The target is a bacterial acylphosphatase: MPSIKRIHLIIHGIVQGVNFRFSTRQKALSLGLKGWVRNKKDGSVEAVAEGSEEAISEFIKWCNIGPEMANVTKVQIKEVTASSMLGKFSIEF

The starting antibody Fv, with its heavy chain (HC) and light chain (LC) each numbered sequentially, was: VH: DVQLVESGGGLVQPGGSRKLSCAASGFTLLFYGMHWVRQAPEKGLEWVAYINQIGNNKYYADTVKGRFTISRDNPKNTLFLQMTSLRSEDTAMYYCARLKYYEDYYIDAFDVWGAGTTVTVSS VL: DIQLTQSPASLAVSLGQRVTISCRASESLLSDGYDSLQWYQQKPGQPPKLLIYAASKLASGVPARFSGSGSGTDFSLNIHPVEEDDIAMYFCQQLESNTATFGGGTKLEIK

Backbone model:
Amino acid sequence: MPSIKRIHLIIHGIVQGVNFRFSTRQKALSLGLKGWVRNKKDGSVEAVAEGSEEAISEFIKWCNIGPEMANVTKVQIKEVTASSMLGKFSIEF
Amino acid sequence: DVQLVESGGGLVQPGGSRKLSCAASGFTLLFYGMHWVRQAPEKGLEWVAYINQIGNNKYYADTVKGRFTISRDNPKNTLFLQMTSLRSEDTAMYYCARLKYYEDYYIDAFDVWGAGTTVTVSS
Amino acid sequence: DIQLTQSPASLAVSLGQRVTISCRASESLLSDGYDSLQWYQQKPGQPPKLLIYAASKLASGVPARFSGSGSGTDFSLNIHPVEEDDIAMYFCQQLESNTATFGGGTKLEIK
């Protein structure tokens, strides 16, 4: 049985000011994922995504690449235990 | 249980080639960057190579650059190290290691290691 | 390239005593309030095992008699009280970006 997975990601590189958050939301919605994405003050992008293992795997692959103008240099990922309900994938500020 | 198991070691002549495998179980390899670390007999630990989650970023120690290639097959949950132009100084126990991110502290560490596989380069 | 210098290279102590192992980095390891300095234990015939991450944080399942301290360039691993199970090699490690450096190791023996 496929299980629901939730991951927390920090995406490093040239990832702010390059349409990363918007593109991440578009990708996540296309995969049916719940969660959110935001910019951090240190220049990285932070996201939480929840869905099927297959959808999460595709999301991870996309996050290591990003939109055309981005240069992703590192993605830190931790699988997390759900502690609160997540809604439709959104951009958080 | 989370486990890493290396295989593919053995005796090889100088100039030869060998491909090591690292089979992961109990976790999804795609979620993790992975490393190879080696240890010559009666010596310390030497970092060898890194690969990110999808294989589009790889780094190598200067001592192996150009001769070793790290790769991964995520559907098969397996990491590899292709070694060519082997030298006597490559004789070592080779470990694969999982890179864990500790988000509360913004740092990475090797939280899981395999038992190792030995490569002996001898004429 | 960051170099790590461990001392001593080896030592032998009696059960119950305190051991302090030093690790010095050629450059500061401090970033965003934390140091990327790890300690690993390698018992005879076994792979390395993570003891300490972020200079001072105990890895899961590691007994409280192990502790780490220091910041910047100077770090220590402390073991007290030393038990027979602690016979091992101990390595410090820095991990910057996606590359790593290990110290030369310290061999701990029991008298």
């Amino acid at each position: 049985m496929p299980s629901i997975k939730r991951i927390h990601l920090i995406i490093h590189g040239i990832v702010q000011g390059v349409n990363f958050r918007f593109s991440t939301r578009q990708k996540a919605l296309s995969l049916g994922l719940k969660g959110w994405v935001r910019n951090k003050k240190d220049g990285s992008v932070e996201a939480v995504a929840e869905g099927s293992e297959e959808a999460i795997s595709e999301f991870i692959k996309w996050c290591n690449i990003g939109p055309e103008m981005a240069n992703v240099t590192k993605v830190q990922i931790k699988e997390v235990t759900a502690s609160s309900m997540l809604g439709k994938f959104s951009i958080e500020f | 249980d989370v486990q890493l198991v290396e295989s593919g070691g053995g005796l090889v002549q100088p100039g030869g080639s060998r491909k090591l495998s690292c089979a992961a179980s109990g976790f999804t390899l795609l979620f993790y960057g992975m490393h190879w670390v080696r240890q010559a007999p009666e010596k310390g630990l030497e970092w060898v190579a890194y690969i990110n989650q999808i294989g589009n970023n790889k780094y190598y120690a200067d001592t192996v650059k150009g001769r070793f290639t790290i790769s991964r097959d995520n559907p098969k949950n397996t990491l590899f190290l292709q070694m060519t132009s082997l030298r006597s100084e490559d004789t070592a126990m080779y470990y694969c290691a999982r890179l864990k991110y500790y988000e509360d502290y913004y740092i990475d560490a090797f939280d899981v290691w395999g038992a190792g596989t030995t490569v002996t380069v001898s004429s | 390239d960051i170099q790590l210098t461990q001392s001593p290279a080896s030592l032998a102590v009696s059960l119950g005593q305190r051991v302090t192992i030093s690790c010095r980095a050629s450059e500061s390891l401090l970033s965003d309030g934390y140091d990327s300095l790890q300690w690993y234990q390698q018992k005879p015939g076994q792979p390395p095992k993570l003891l300490i991450y972020a200079a001072s944080k105990l890895a899961s399942g590691v007994p409280a008699r192990f502790s780490g301290s220091g910041s910047g360039t100077d770090f220590s691993l402390n073991i007290h009280p030393v038990e027979e199970d602690d016979i091992a090699m101990y390595f410090c490690q820095q991990l910057e970006s996606n590359t790593a450096t290990f110290g030369g190791g310290t061999k701990l023996e029991i008298k």

All structures and binding outcomes here are computer predictions rather than measurements.

The first variant carried HC Gln53Met, in CDR-H2. The glutamine had hydrogen-bonded to the backbone of target Val75 and rested against target Ile77, both in a strand. Predicted affinity was far lower than for the starting design, which remained the running best. The variant could not be placed on the target with confidence, so its contacts are unknown. Methionine is about as long as glutamine but has no amide, which suggests that the backbone hydrogen bond supplied something nonpolar contact could not replace.

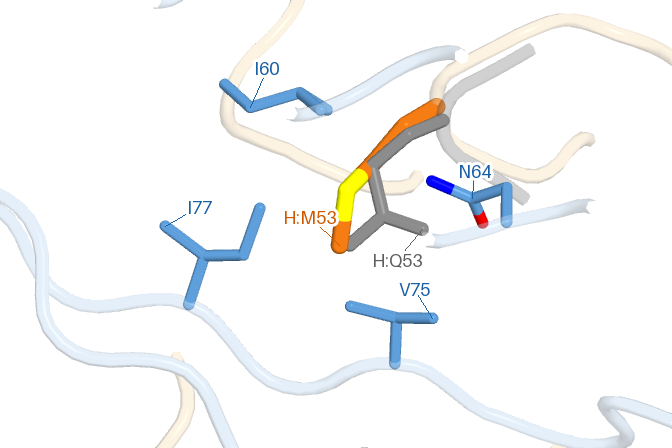
HC Gln53Met near target Ile60, Asn64, Val75 and Ile77, with the old side chain in gray, the new one in orange and target residues in blue. In every panel, a dashed line is a polar contact in that particular model; a bond that most other predictions lack is treated as absent in the text.

Next, HC Leu30Asp in CDR-H1 was paired with HC Asp108Ser in CDR-H3. The leucine had lain against Ser57 and Ile60 on a target helix, while the aspartate had formed a salt bridge with target Lys74 and a hydrogen bond with target Gln76. The pair gave much lower predicted affinity and was dropped. Again, no reliable binding arrangement emerged. Putting a charge against a partly nonpolar helix face could be costly, as could removing a salt bridge, and this variant could not separate the two.

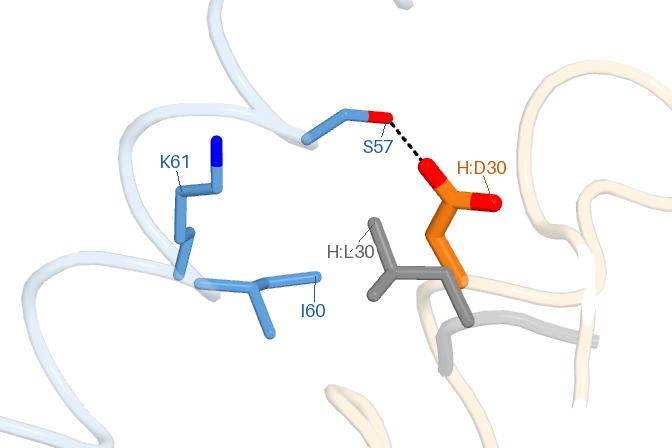
HC Leu30Asp beside target Ser57, Ile60 and Lys61.

HC Tyr101Phe removed the hydroxyl from a CDR-H3 ring that sat against target Ile10 and Gln76. Predicted affinity was higher, and this variant became the running best. Phenylalanine kept both contacts. Elsewhere, HC Thr28 gained a hydrogen bond to target Glu53, and HC Glu103 settled against target His8. A wholly nonpolar ring probably suited this patch of strands better and allowed a small adjustment in how the antibody sat.

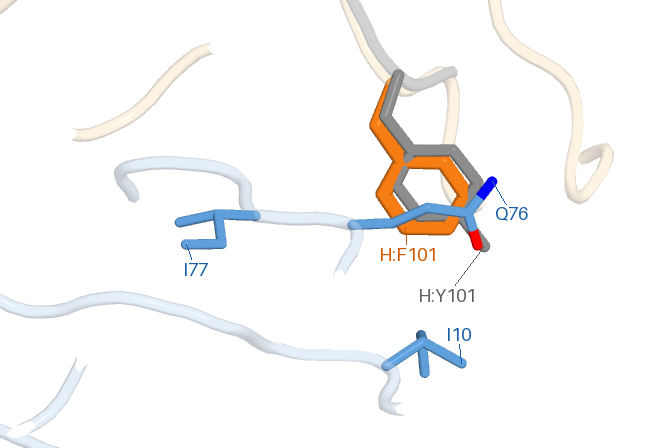
HC Tyr101Phe with target Ile10, Gln76 and Ile77.

HC Ile107Val shortened a CDR-H3 residue that had no persistent contact with the target. Predicted affinity was essentially unchanged, so isoleucine stayed. Valine made no lasting contact either, and the two similar, branched side chains presumably served the loop equally well.

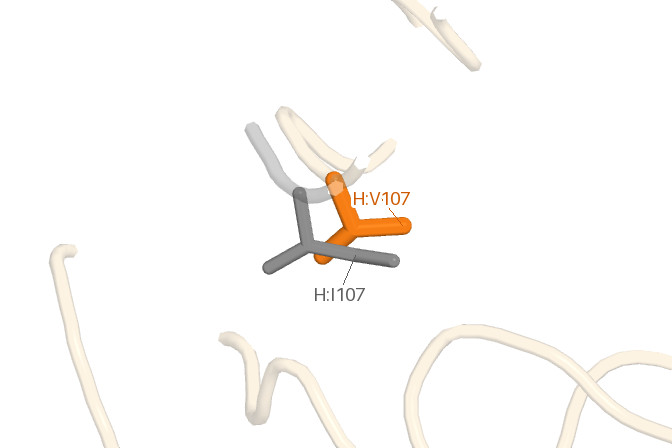
HC Ile107Val, with no target residue near enough to be shown.

Next door, HC Tyr106Phe took the hydroxyl from a tyrosine that hydrogen-bonded to target Lys40. This left predicted affinity about where it had been, and the running best was retained. The phenylalanine only grazed target Lys40 and Gln76. The lost bond apparently contributed little, perhaps because water can satisfy a lysine just as well.

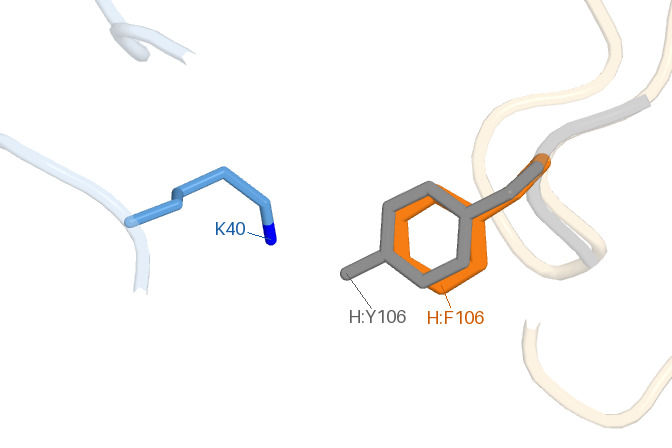
HC Tyr106Phe next to target Lys40.

HC Asp108Ala changed, on its own, the aspartate that held target Lys74 by a salt bridge and target Gln76 by a hydrogen bond. Predicted affinity dropped far below that of the running best, and the mutation was discarded. No trustworthy pose was obtained. Alanine can make neither interaction, so the carboxylate was probably an anchor. Its loss might also have been enough to explain the earlier double mutant, which left the effect of HC Leu30Asp unresolved.

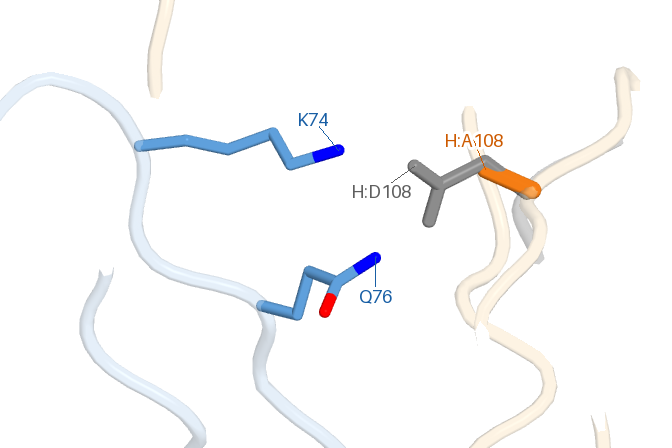
HC Asp108Ala, overlaid on the earlier design's pose, with target Lys74 and Gln76.

In CDR-L1, LC Asp32Lys reversed the charge of a residue lying close to Asp42, in a target loop. The result was higher predicted affinity and a new running best. The lysine lay against target Asp42 and formed a salt bridge with it. The likely reason was twofold: one mutation both removed a repulsion between like charges and put an attraction in its place.

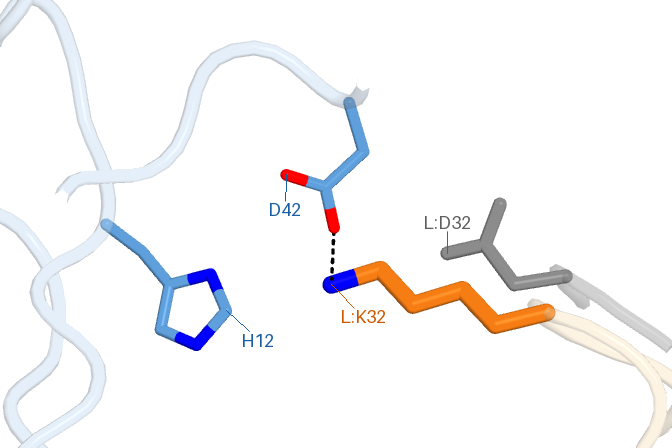
LC Asp32Lys with target His12 and Asp42.

HC Asn56Gln added one methylene to a CDR-H2 side chain that hydrogen-bonded to the backbone of target Asn64. Predicted affinity came out much lower, and asparagine was kept. Glutamine merely brushed target Asn64 and Ile65, without the hydrogen bond. A backbone partner has little freedom to move, so the same amide on a longer arm probably could not meet it at a suitable distance and angle.

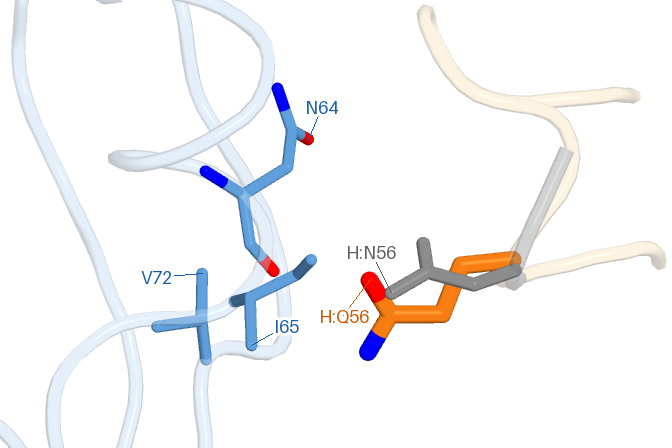
HC Asn56Gln near target Asn64, Ile65 and Val72.

HC Lys100Glu reversed a charge in CDR-H3, where the lysine had made no consistent contact with the target. Predicted affinity rose, and the mutation joined the running best. The glutamate formed a salt bridge with target Lys78. In addition, HC Phe31 came against target Lys5, and HC Asn57 hydrogen-bonded to the backbone of target Val72. An acid seemed a better match for a strand presenting both Lys74 and Lys78, and a position without contacts had proved able to supply one.

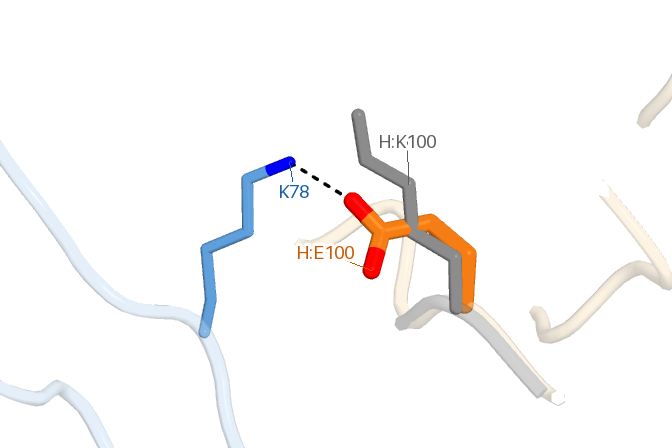
HC Lys100Glu and target Lys78.

HC Asp108Pro was then combined with LC Ser97Thr, in CDR-L3. The aspartate had been bonded to target Lys74 and Gln76, and the serine had shared a backbone hydrogen bond with that same lysine. Together they gave far lower predicted affinity, and neither was carried forward. Proline made no sustained target contact, while threonine rested on Lys74 without the hydrogen bond. The wider interface shifted too: HC Glu103 and Tyr106 gained hydrogen bonds to target Lys78 and His8, respectively, but HC Asn52 and Asn56 lost theirs to target Asn64, and HC Phe31 left target Lys5. Given the alanine result, losing the carboxylate was the likelier cause, though this pair alone could not establish that.

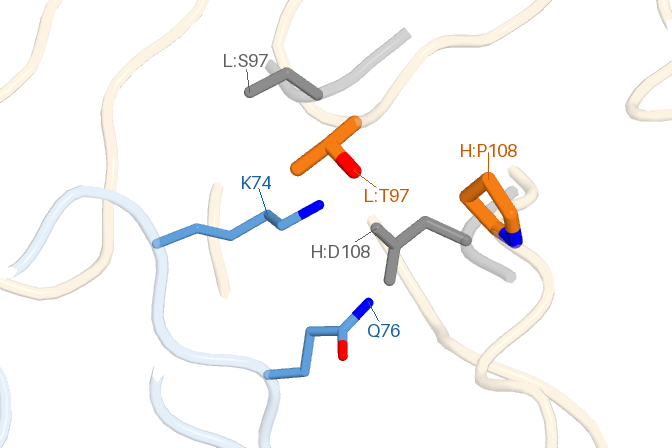
HC Asp108Pro and LC Ser97Thr with target Lys74 and Gln76.

HC Phe101Tyr restored the hydroxyl to a ring that by now contacted target Ile10, Gln76 and Ile77. Predicted affinity was much lower, so phenylalanine remained. Tyrosine still lay against Gln76 and gained a hydrogen bond to it, plus a backbone hydrogen bond to target Lys78, but it lost both isoleucines. HC Phe31 picked up target Ile77, while HC Thr28, Leu30 and Asn57 lost their contacts with target Glu53, Lys61 and Val72, respectively. The new hydrogen bonds apparently did not repay the disturbed fit, in agreement with the earlier comparison at this position.

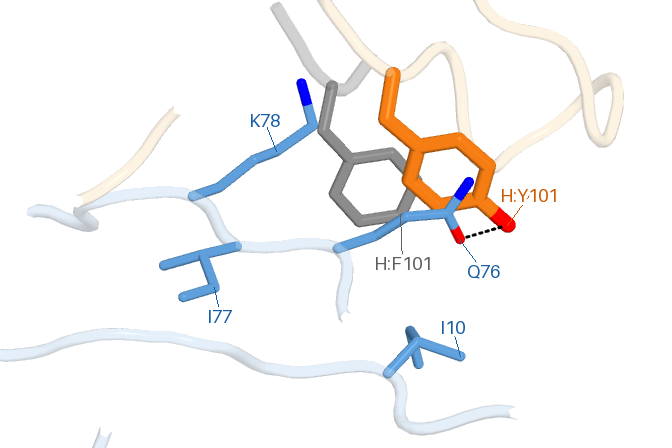
HC Phe101Tyr among target Ile10, Gln76, Ile77 and Lys78.

Another variant joined HC Leu30Ile with HC Glu103Leu. The leucine in CDR-H1 had touched target Ser57, Ile60 and Lys61; the glutamate in CDR-H3 had lain against target His8 and Lys78 and hydrogen-bonded to the histidine. Predicted affinity was higher, and both mutations entered the running best. HC Ile30 kept the same helix partners, and HC Leu103 kept the contacts with His8 and Lys78 without the hydrogen bond. HC Thr28 nestled against target Glu53, whereas HC Asn57 and LC Asn98 lost their bonds to the backbone of target Val72 and Thr73, respectively. Isoleucine may have fitted the helix better, or leucine may have suited the histidine ring and the lysine's hydrocarbon stem. Neither was tried alone, so the gain belonged to the pair.

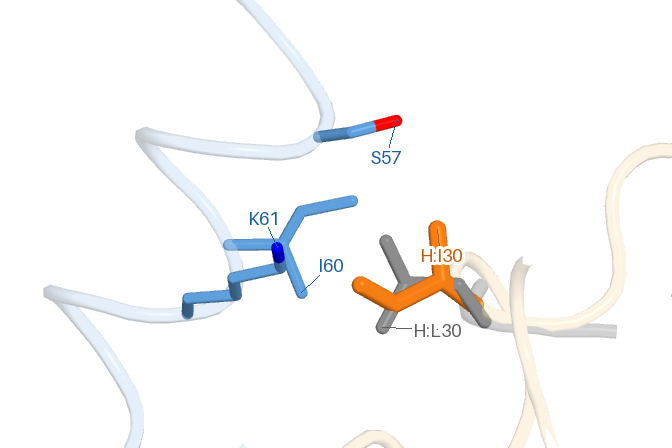
HC Leu30Ile against target Ser57, Ile60 and Lys61.

HC Tyr106Glu put an acid in place of the ring that now rested on target Ile10 and Lys40 and hydrogen-bonded to the lysine. There was no appreciable change in predicted affinity, and tyrosine stayed. Glutamate formed a salt bridge with Lys40 but gave up the ring's packing and approached the like-charged target Asp42. These effects may have cancelled, although the equally neutral phenylalanine suggested that the position was simply tolerant.

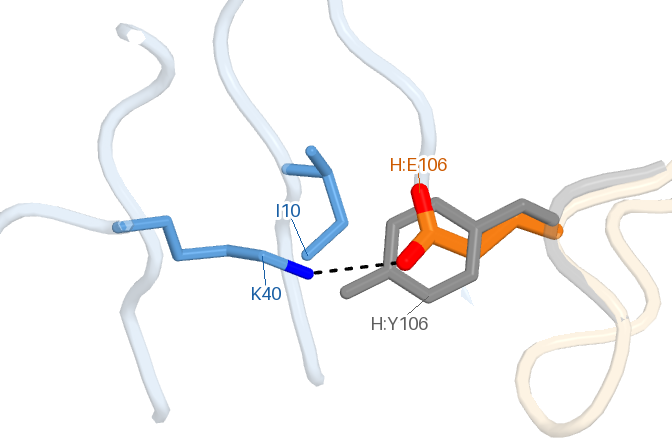
HC Tyr106Glu with target Ile10 and Lys40.

LC Ser97Thr was tried by itself, adding a methyl group to the residue that shared a backbone hydrogen bond with target Lys74. Predicted affinity held about level, and serine was retained. Threonine made only glancing contact with the lysine, so that bond appeared dispensable. This pointed more firmly to HC Asp108Pro as the cause of the earlier pair's large drop.

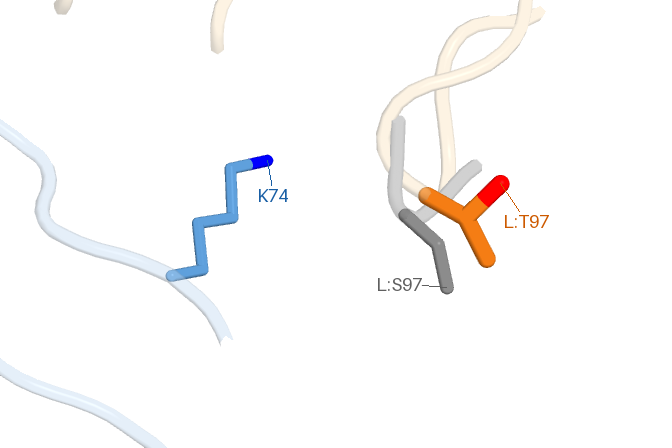
LC Ser97Thr beside target Lys74.

HC Asn57Lys placed a long, positive side chain at a CDR-H2 position that only skimmed target Val72 and Thr73. Predicted affinity stayed much the same, as did the running best. Lysine made similarly faint contact with target Asn71, Val72 and Thr73, probably too little at this edge of the interface to matter.

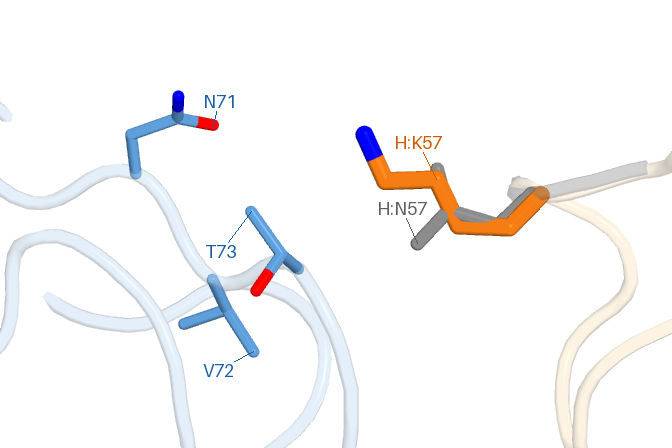
HC Asn57Lys near target Asn71, Val72 and Thr73.

The best design overall carried HC Leu30Ile, Lys100Glu, Tyr101Phe and Glu103Leu, together with LC Asp32Lys. Its interface was modelled with confidence, and its predicted affinity was far higher than that of the starting design.

Its sequence was: VH: DVQLVESGGGLVQPGGSRKLSCAASGFTLIFYGMHWVRQAPEKGLEWVAYINQIGNNKYYADTVKGRFTISRDNPKNTLFLQMTSLRSEDTAMYYCARLEFYLDYYIDAFDVWGAGTTVTVSS VL: DIQLTQSPASLAVSLGQRVTISCRASESLLSKGYDSLQWYQQKPGQPPKLLIYAASKLASGVPARFSGSGSGTDFSLNIHPVEEDDIAMYFCQQLESNTATFGGGTKLEIK

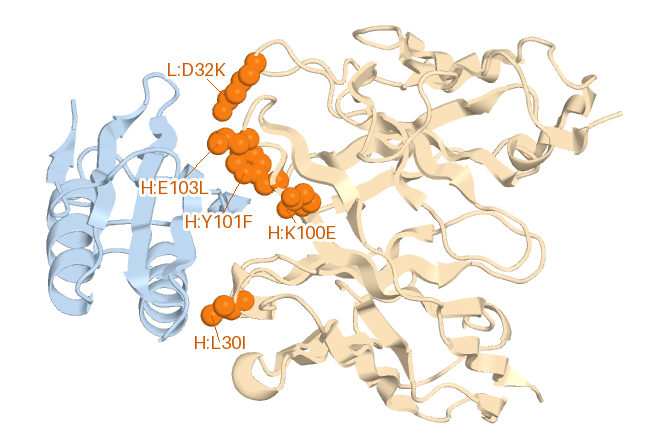
The whole final complex, with the target in pale blue, the antibody in pale orange and the side chains that differ from the start as orange spheres.

Against this target, the predictions favored nonpolar contact across a helix and the neighbouring strands. HC Ile30, Phe31 and Ile54 covered target Ile7, Ile56, Ile60 and Ile65, although HC positions 31 and 54 were never varied. HC position 101 called for phenylalanine over tyrosine against target Ile10, Gln76 and Ile77. Leucine at HC 103, on target His8 and Lys78, was favored in combination with HC Ile30.

Around that surface, the predictions favored matched charges and well-placed amides: aspartate at HC 108 for target Lys74 and Gln76, glutamate at HC 100 for target Lys78, and lysine at LC 32 for target Asp42. Glutamine at HC 53 and asparagine at HC 56 reached the backbone of target Val75 and Asn64, respectively. HC positions 57, 106 and 107 and LC position 97 tolerated the substitutions tried. The predictions argued against removing the HC 108 carboxylate, losing the amide at HC 53, lengthening HC 56, adding a hydroxyl to the HC 101 ring, or leaving an acid at LC 32 facing target Asp42.